Scientist: The target is the gamma subunit of the oxygenase component of a bacterial alkene monooxygenase. Its site is mostly loops, with some strand and helix, and the binder is an antibody Fv.

Target sequence: MSLFPIVGRFVGDFVPHLVAVDTSDTIDQIAEKVAVHTVGRRLPPDPTATGYEVLLDGETLDGGATLEAIMTKREMLPLQWFDVRFKK

Starting antibody: VH: QVQLVQSGAEVKKPGASVKVSCKGSGYTFTSSIMHWVRQAPGQRLEWIGEIEPEYDYTYYNQKFKGRVTLTVDISASTAYMELSSLRSEDTAVYYCARIPKTPESPYGLDVWGQGTLVTVSS VL: DVVMTQSPLSLPVTPGEPASISCRSSQSLDDDDVGILLNWYLQKPGQSPQLLIYGASNRFSGVPDRFSGSGSGTDFTLKISRVEAEDVGVYYCMQAYKLPFTFGQGTKVEIK

Modelled complex:
Amino acid sequence: MSLFPIVGRFVGDFVPHLVAVDTSDTIDQIAEKVAVHTVGRRLPPDPTATGYEVLLDGETLDGGATLEAIMTKREMLPLQWFDVRFKK
Amino acid sequence: QVQLVQSGAEVKKPGASVKVSCKGSGYTFTSSIMHWVRQAPGQRLEWIGEIEPEYDYTYYNQKFKGRVTLTVDISASTAYMELSSLRSEDTAVYYCARIPKTPESPYGLDVWGQGTLVTVSS
Amino acid sequence: DVVMTQSPLSLPVTPGEPASISCRSSQSLDDDDVGILLNWYLQKPGQSPQLLIYGASNRFSGVPDRFSGSGSGTDFTLKISRVEAEDVGVYYCMQAYKLPFTFGQGTKVEIK
């Protein structure tokens, strides 16, 4: 378990956020940590959404995977950019 | 040289539809969110909606009661606004304007199109 | 929707003199995460609006330093230290705090 800084941006929002996450966080937990900066603020909640999706370099990530599991499969530097959107 | 260039003026009858185009140049089209704003004669600016081209995400001002549709053609770097069931009160100048989604963003509409006059009359 | 209210609605000025425009919002525009989400725009005669001030107090690129913005919460001010002929037009505040974005009524600045 260790802190890892990311850049998170919610789709539809113009503000990218510096977000501290933990390498033991699941992708779904990271999505929540990004979403709190946008949902209920610039963007309203979406009542039709079933959760969030996280994209890295255009690829939708498995919500149940941990960040450290993703990091073992690919090169990742601090301040990696993650996009988050409402899951339909 | 960031520019947004809009299609020309339109005259429409009540009940018709109009589609206004907005072509971006001088920047990466998917690095910004496109917004649409209108200004009726003597009235304040009114926000219509937004579209994020990269993810085809839209959000609309509820005042338009589902009459507005925003779309993009990424390959043409062009955004479109279609307004249907036109009424005389829809007579206005329609603007596209962008907000960059980069870390350097001013969090504001930093580049505007020249405007498109839409006149709705019998 | 956040209601934006400007005063005055008309502001005749003598060239070289200062001008001050007030903008009030129906709720705070201070985001505890992002900062103050208040913009100022100028629409010169026959032109599109142009961004002047963002974040209540930051001048946009190319905006002369005679323009300054201040305020927080619900009360905001745009000041022009010495009005020039090219500054005529309608000034709008806009909140970017939440959708839909909303604008003030506008303040028409003109040379008397």

Numbering is sequential along each chain, and antibody residues are marked heavy or light. How do the two meet?

Colleague: The heavy chain covers the target loop from V11 to V15 and reaches target L55 and D83. The light chain also touches that loop, and sets aspartates against target H17, H37, R41 and R42. Every structure and binding outcome here is computed, and none is measured. Each variant is compared with the reference, the best design so far.

Scientist: What does heavy E52Y + heavy Y55A + heavy T102L do?

Colleague: It is predicted to bind far more weakly, so the start remains the reference. Heavy E52 had hydrogen-bonded to the backbone of target G12, while heavy Y55 lay against target V11 and L55 and bonded to D83. Heavy T102 only grazed target P16. The variant has no reliable placement, so its contacts are unknown. Crowding at heavy 52 and a gap at heavy 55 are both plausible causes.

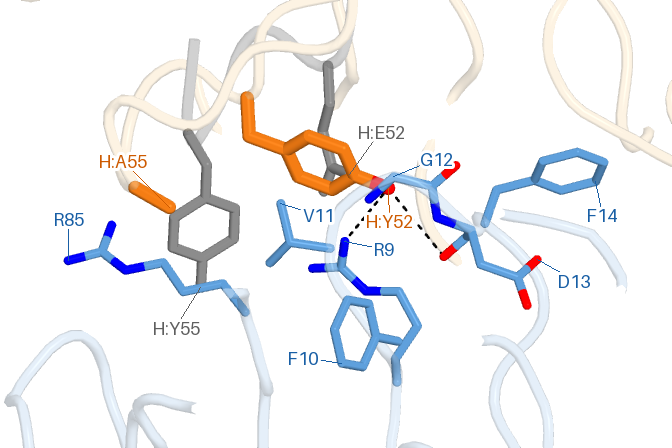
Heavy E52Y and heavy Y55A near target V11, G12 and R85, with old side chains gray, new ones orange and target residues blue. Dashes in these pictures mark polar contacts in a single prediction; the text counts only contacts that most of the models share.

Scientist: And heavy Y57V + heavy K101I + light K98Q?

Colleague: The predicted effect is neutral, and the reference stays. Heavy V57 keeps target V11 but no longer reaches G12. Heavy I101 adds target R9 and W81 to the lysine's contact with F14. Light 98 stays at the fringe of target R41 and R42. Gains and losses may cancel.

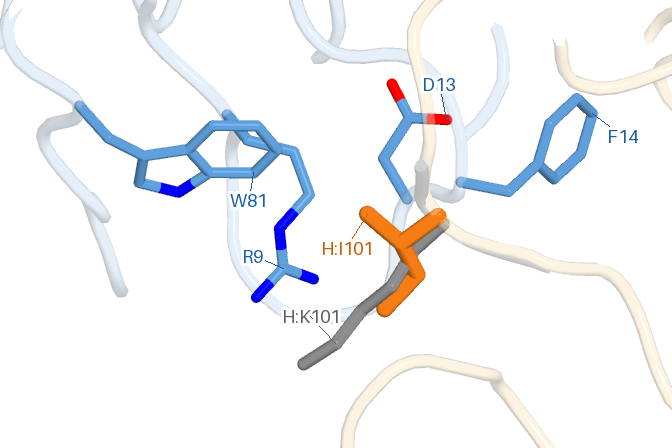
Heavy K101I with target R9, D13, F14 and W81.

Scientist: How does heavy E50H fare?

Colleague: It is expected to hurt badly and is dropped. The glutamate rested on target G12, whereas histidine only skims G12 and L43. Heavy E52 loses its hydrogen bond to G12, and light L99 trades its backbone bond with target R42 for packing. The rigid ring may disturb the close fit those bonds need.

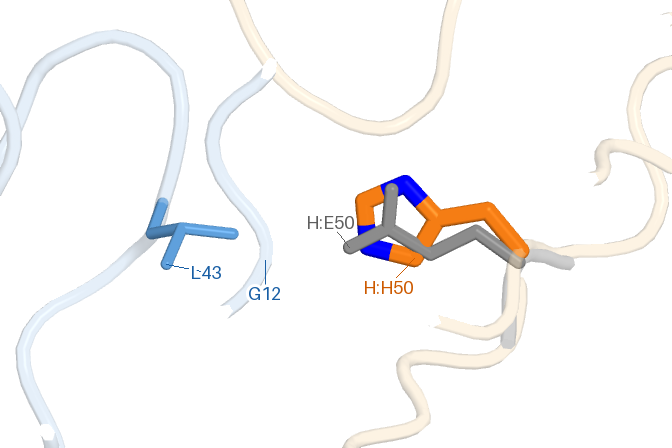
Heavy E50H beside target G12 and L43.

Scientist: What about heavy E52D + heavy K101P?

Colleague: That pair is computed to be strongly unfavorable, so it is left behind. The antibody shifts on the target. Heavy D52 leaves target V11 and G12 for a salt bridge with R41, and heavy P101 leaves target F14 and just brushes G40. Proline may reshape CDR-H3 by restricting its backbone, though neither replacement is isolated.

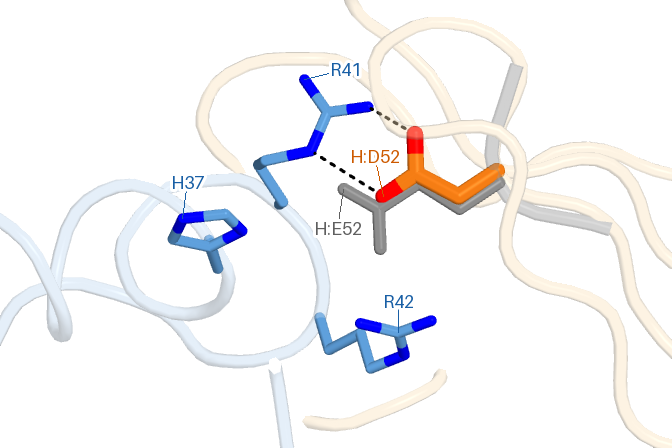
Heavy E52D with target H37, R41 and R42, the old binder laid onto the new pose.

Scientist: What comes of heavy Y57M + light D33Y?

Colleague: It is predicted to bind more weakly and is not kept. Heavy M57 holds target V11 but loses G12. Light D33 had hydrogen-bonded to target H17 and H37, while tyrosine merely leans on H17. Heavy V57 lost the same G12 contact in a neutral variant, so I suspect the missing aspartate, a compact acceptor suited to those histidines.

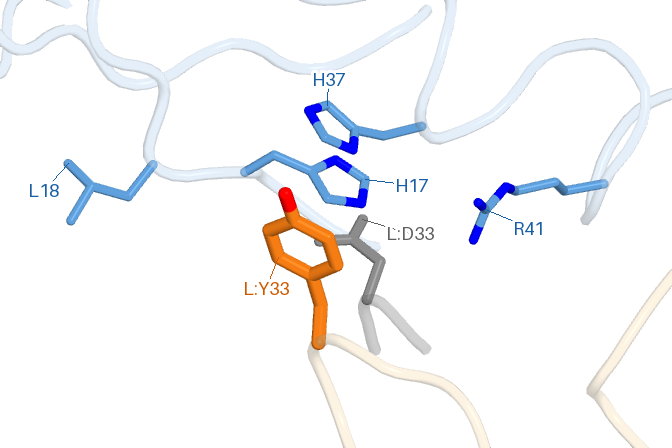
Light D33Y among target H17, L18, H37 and R41.

Scientist: And light V34Y alone?

Colleague: The predicted effect is strongly negative, so valine stays. Valine touched target V15. Tyrosine keeps that, reaches H17 and R42, and hydrogen-bonds to H17 and the P16 backbone, while light D33 loses its bond to H17. The ring may compete with that aspartate, but the contacts do not explain so large a loss.

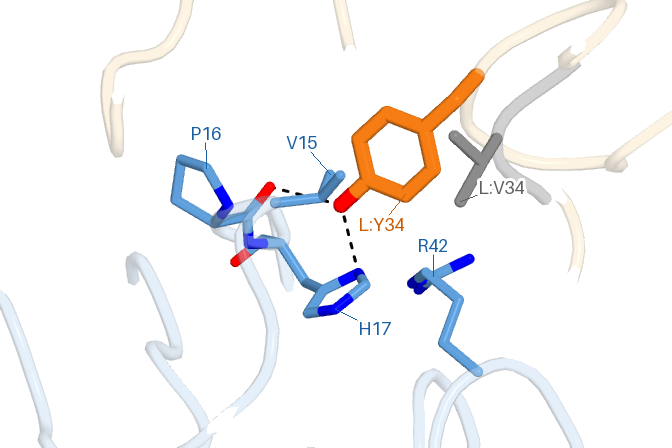
Light V34Y with target V15, P16, H17 and R42.

Scientist: How about heavy I33W + heavy E50I + light D32E?

Colleague: This variant is predicted to be very harmful and is discarded. Heavy I33 had fitted against target G12, D13 and F14, heavy E50 met G12, and light D32 paired with target R41. No dependable complex emerges afterward. Tryptophan may be too bulky so near the loop, but any of the replacements could contribute.

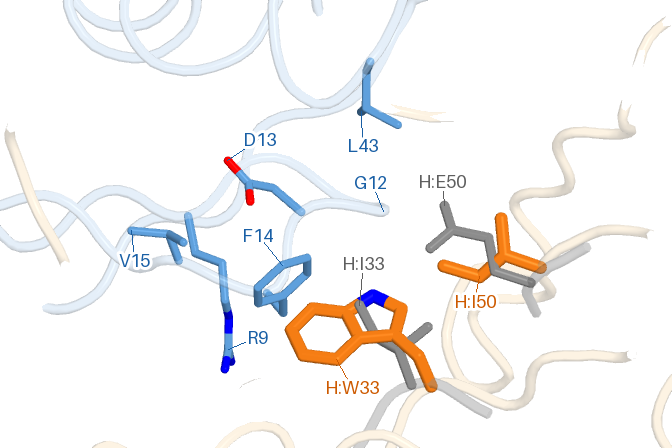
Heavy I33W and heavy E50I near target G12, D13, F14 and L43.

Scientist: What does light K98R do?

Colleague: It is predicted to bind more tightly and becomes the reference. Lysine hardly reached target R41 and R42. Arginine lies against R42 and hydrogen-bonds to the backbone of target G40. The charge is unchanged, so the gain probably comes from the longer reach and the flat guanidinium group, a good donor to backbone carbonyls.

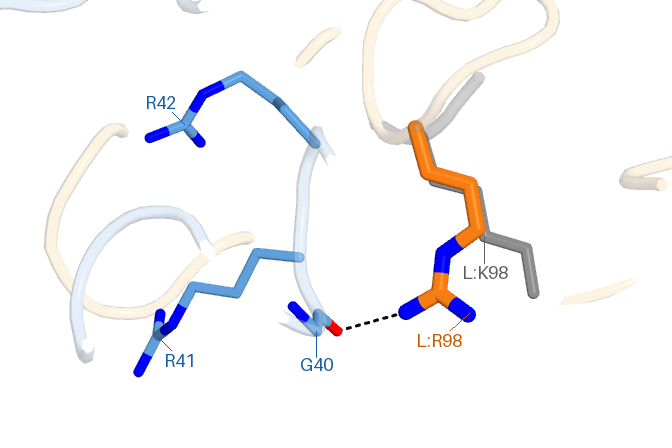
Light K98R beside target G40, R41 and R42.

Scientist: From there, what about heavy E52D + heavy K101I?

Colleague: Predicted binding is about unchanged, and the reference stands. In that reference, heavy E52 forms a salt bridge with target R9, and heavy K101 puts its own positive charge near R9. Aspartate keeps the bridge and the G12 backbone bond. Isoleucine removes the like charge and meets target R9, F14 and W81. However, heavy E50 loses target G12 and heavy P103 loses W81, perhaps offsetting the gains.

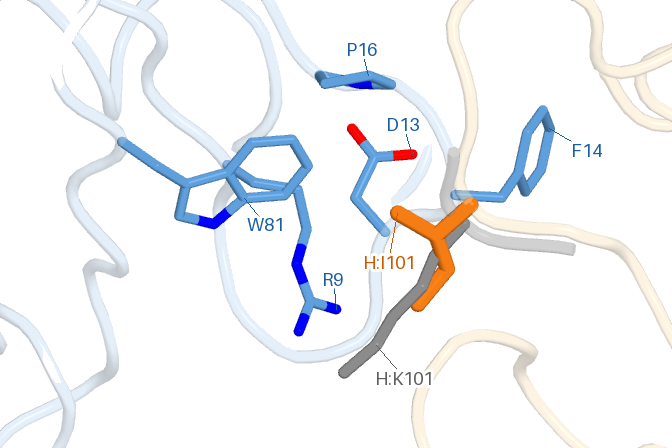
Heavy K101I with target R9, F14, P16 and W81.

Scientist: And heavy K101I + light A96I?

Colleague: This pair is expected to help, and both are carried forward. Heavy I101 rests on target R9 and F14 without the lysine's like charge. Light I96 reaches F14, which alanine scarcely touched, and heavy T102 gains a backbone hydrogen bond with F14. Enclosing that ring in nonpolar side chains is a plausible explanation. Heavy K101I also appears in the neutral variants, which hints that light I96 matters, but only the pair can be credited.

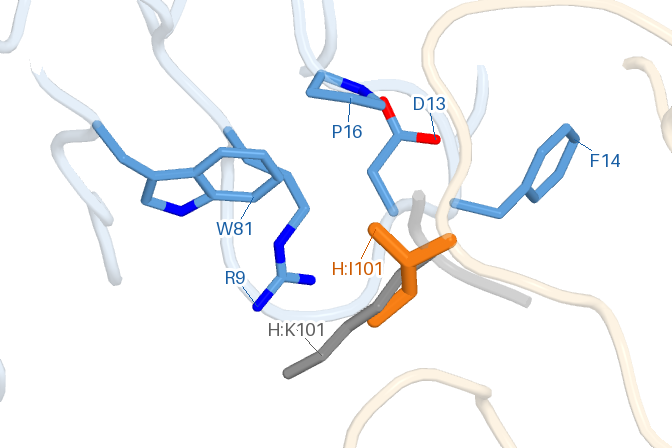
Heavy K101I amid target R9, D13, F14, P16 and W81.

Scientist: What happens with heavy Y59L?

Colleague: It is predicted to bind much more weakly, so tyrosine is retained. The ring lay on target P44, whereas leucine settles on L43. Light L99 loses its own L43 contact and its backbone bond with target R42, and light R98 loses a bond to the R41 backbone. Leucine seems to unsettle the light chain's hold on this loop.

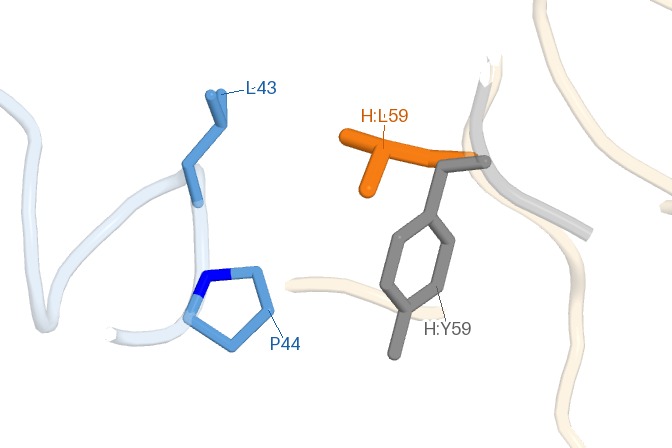
Heavy Y59L next to target L43 and P44.

Scientist: And heavy Y57F?

Colleague: It is predicted to be harmless, without a gain that would change the reference. Phenylalanine covers target V11, G12 and L43 just as tyrosine does, suggesting that the hydroxyl contributes little.

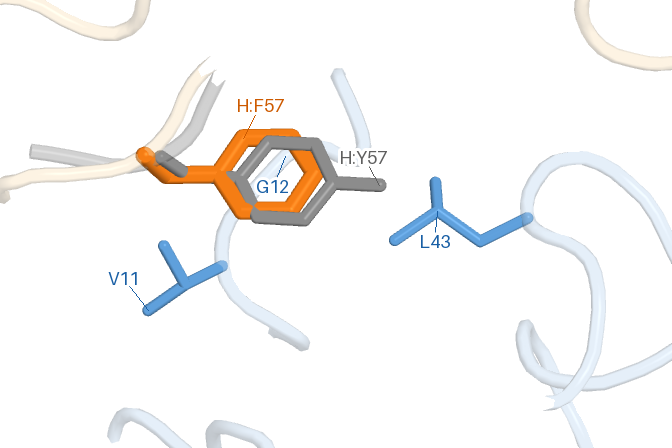
Heavy Y57F with target V11, G12 and L43.

Scientist: How does heavy P103L + light Y97V compare?

Colleague: It is computed to be neutral and is not adopted. Heavy L103 keeps target P16 and adds V7, while light 97 remains marginal to target R41 and R42. Elsewhere, heavy Y107 loses target F14 and V15, and light D32 loses its R41 salt bridge. The added contact may balance those losses, or all may be minor.

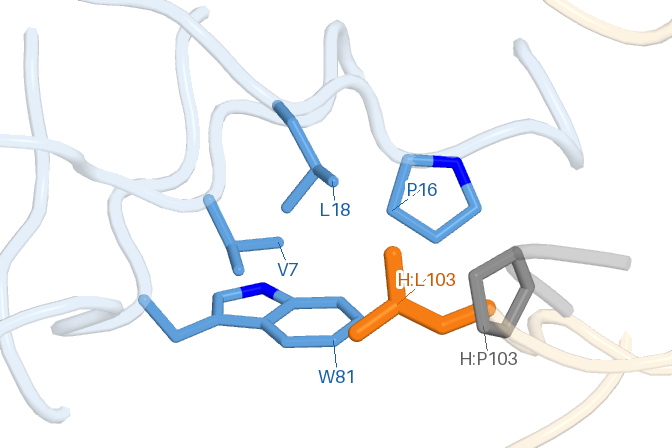
Heavy P103L near target V7, P16, L18 and W81.

Scientist: What about heavy I33L + heavy E52D + heavy T58P?

Colleague: The predicted effect is positive, and all three enter the reference. Heavy L33 keeps target G12, D13 and F14. The shorter heavy D52 preserves the R9 salt bridge and G12 backbone bond, and now also nestles against G12. Heavy 58 has no lasting target contact before or after. Its neighbor heavy Y59 gains target G12 and a bond to the V11 backbone, and heavy E50 regains G12. Meanwhile, heavy Y57 gives up target G12 and L43, and light R98 loses its G40 bond. Proline might steady CDR-H2 in a closer fit, but the contributions cannot be separated.

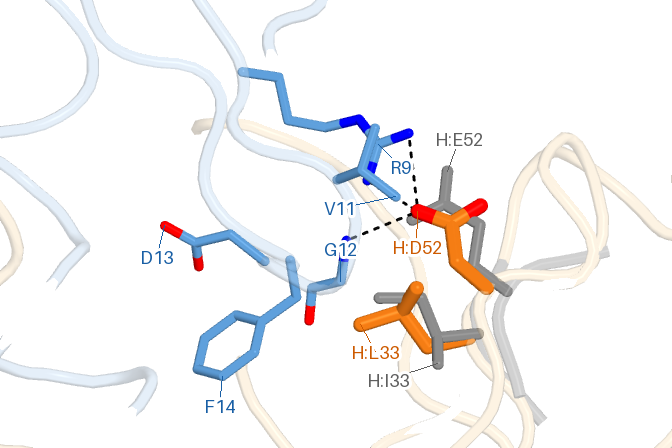
Heavy E52D and heavy I33L with target R9, V11, G12, D13 and F14.

Scientist: And heavy Y55W + heavy I101V + heavy P103L?

Colleague: That is computed to be unfavorable, so the reference holds. Heavy W55 keeps the tyrosine's packing and adds target G58, but loses the hydrogen bond to D83. Heavy V101 retains target F14 and W81 and exchanges R9 for P16. Heavy L103 still touches P16. Since heavy P103L appears in a neutral variant, the lost hydroxyl or the smaller valine seems the likelier cause.

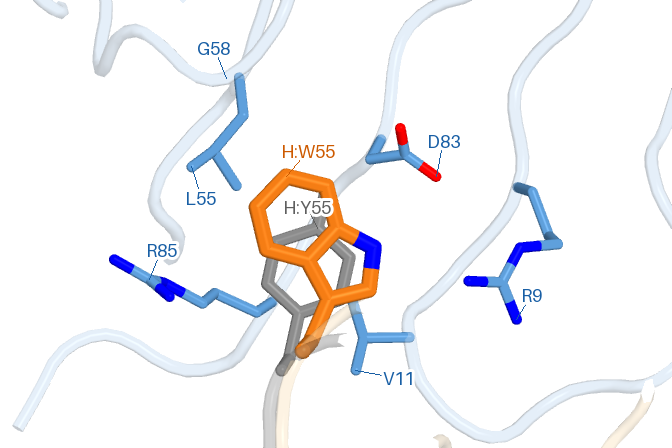
Heavy Y55W among target V11, L55, G58 and D83.

Scientist: Which design is best overall?

Colleague: The one carrying heavy I33L + heavy E52D + heavy T58P + heavy K101I + light A96I + light K98R. It is predicted to bind far more tightly than the start, with a confidently modelled interface.

Final antibody: VH: QVQLVQSGAEVKKPGASVKVSCKGSGYTFTSSLMHWVRQAPGQRLEWIGEIDPEYDYPYYNQKFKGRVTLTVDISASTAYMELSSLRSEDTAVYYCARIPITPESPYGLDVWGQGTLVTVSS VL: DVVMTQSPLSLPVTPGEPASISCRSSQSLDDDDVGILLNWYLQKPGQSPQLLIYGASNRFSGVPDRFSGSGSGTDFTLKISRVEAEDVGVYYCMQIYRLPFTFGQGTKVEIK

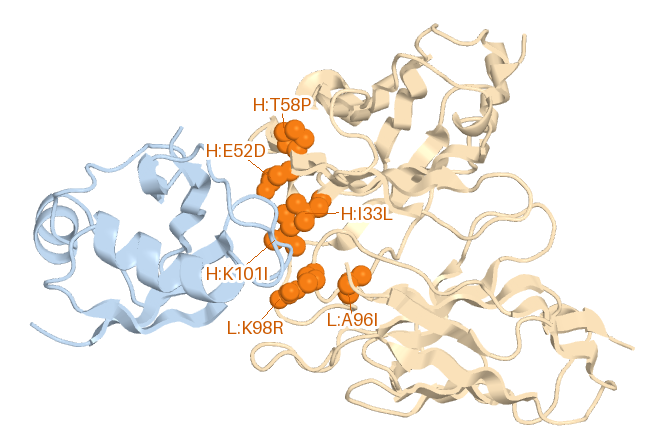
The whole final complex, with the target pale blue, the binder pale orange and side chains that differ from the start as orange spheres.

Scientist: So what does this target want from a binder?

Colleague: The predictions favor a nonpolar enclosure for target F14, with isoleucines at heavy 101 and light 96 joining heavy L33 and heavy I99. Around target R9, V11 and G12, they favor an acid at heavy 52, glutamate over histidine at heavy 50, and perhaps proline at heavy 58. Tyrosine suits heavy 55, where it bonds to target D83, and heavy 59, where it spans V11 and P44. Heavy 57 can do without its hydroxyl.

On the light chain, they favor aspartates at light 31 to 33, facing the target's arginines and histidines, and arginine at light 98 against target R42, with the backbone bond of light L99 intact. They argue most directly against heavy E50H, heavy Y59L and light V34Y. Large aromatics at heavy 33, heavy 52 or light 33, and proline at heavy 101, are suspect, though seen only in combinations. Added contacts are not expected to help when they displace the hydrogen bonds that seat the antibody on these loops, unless something takes over that role.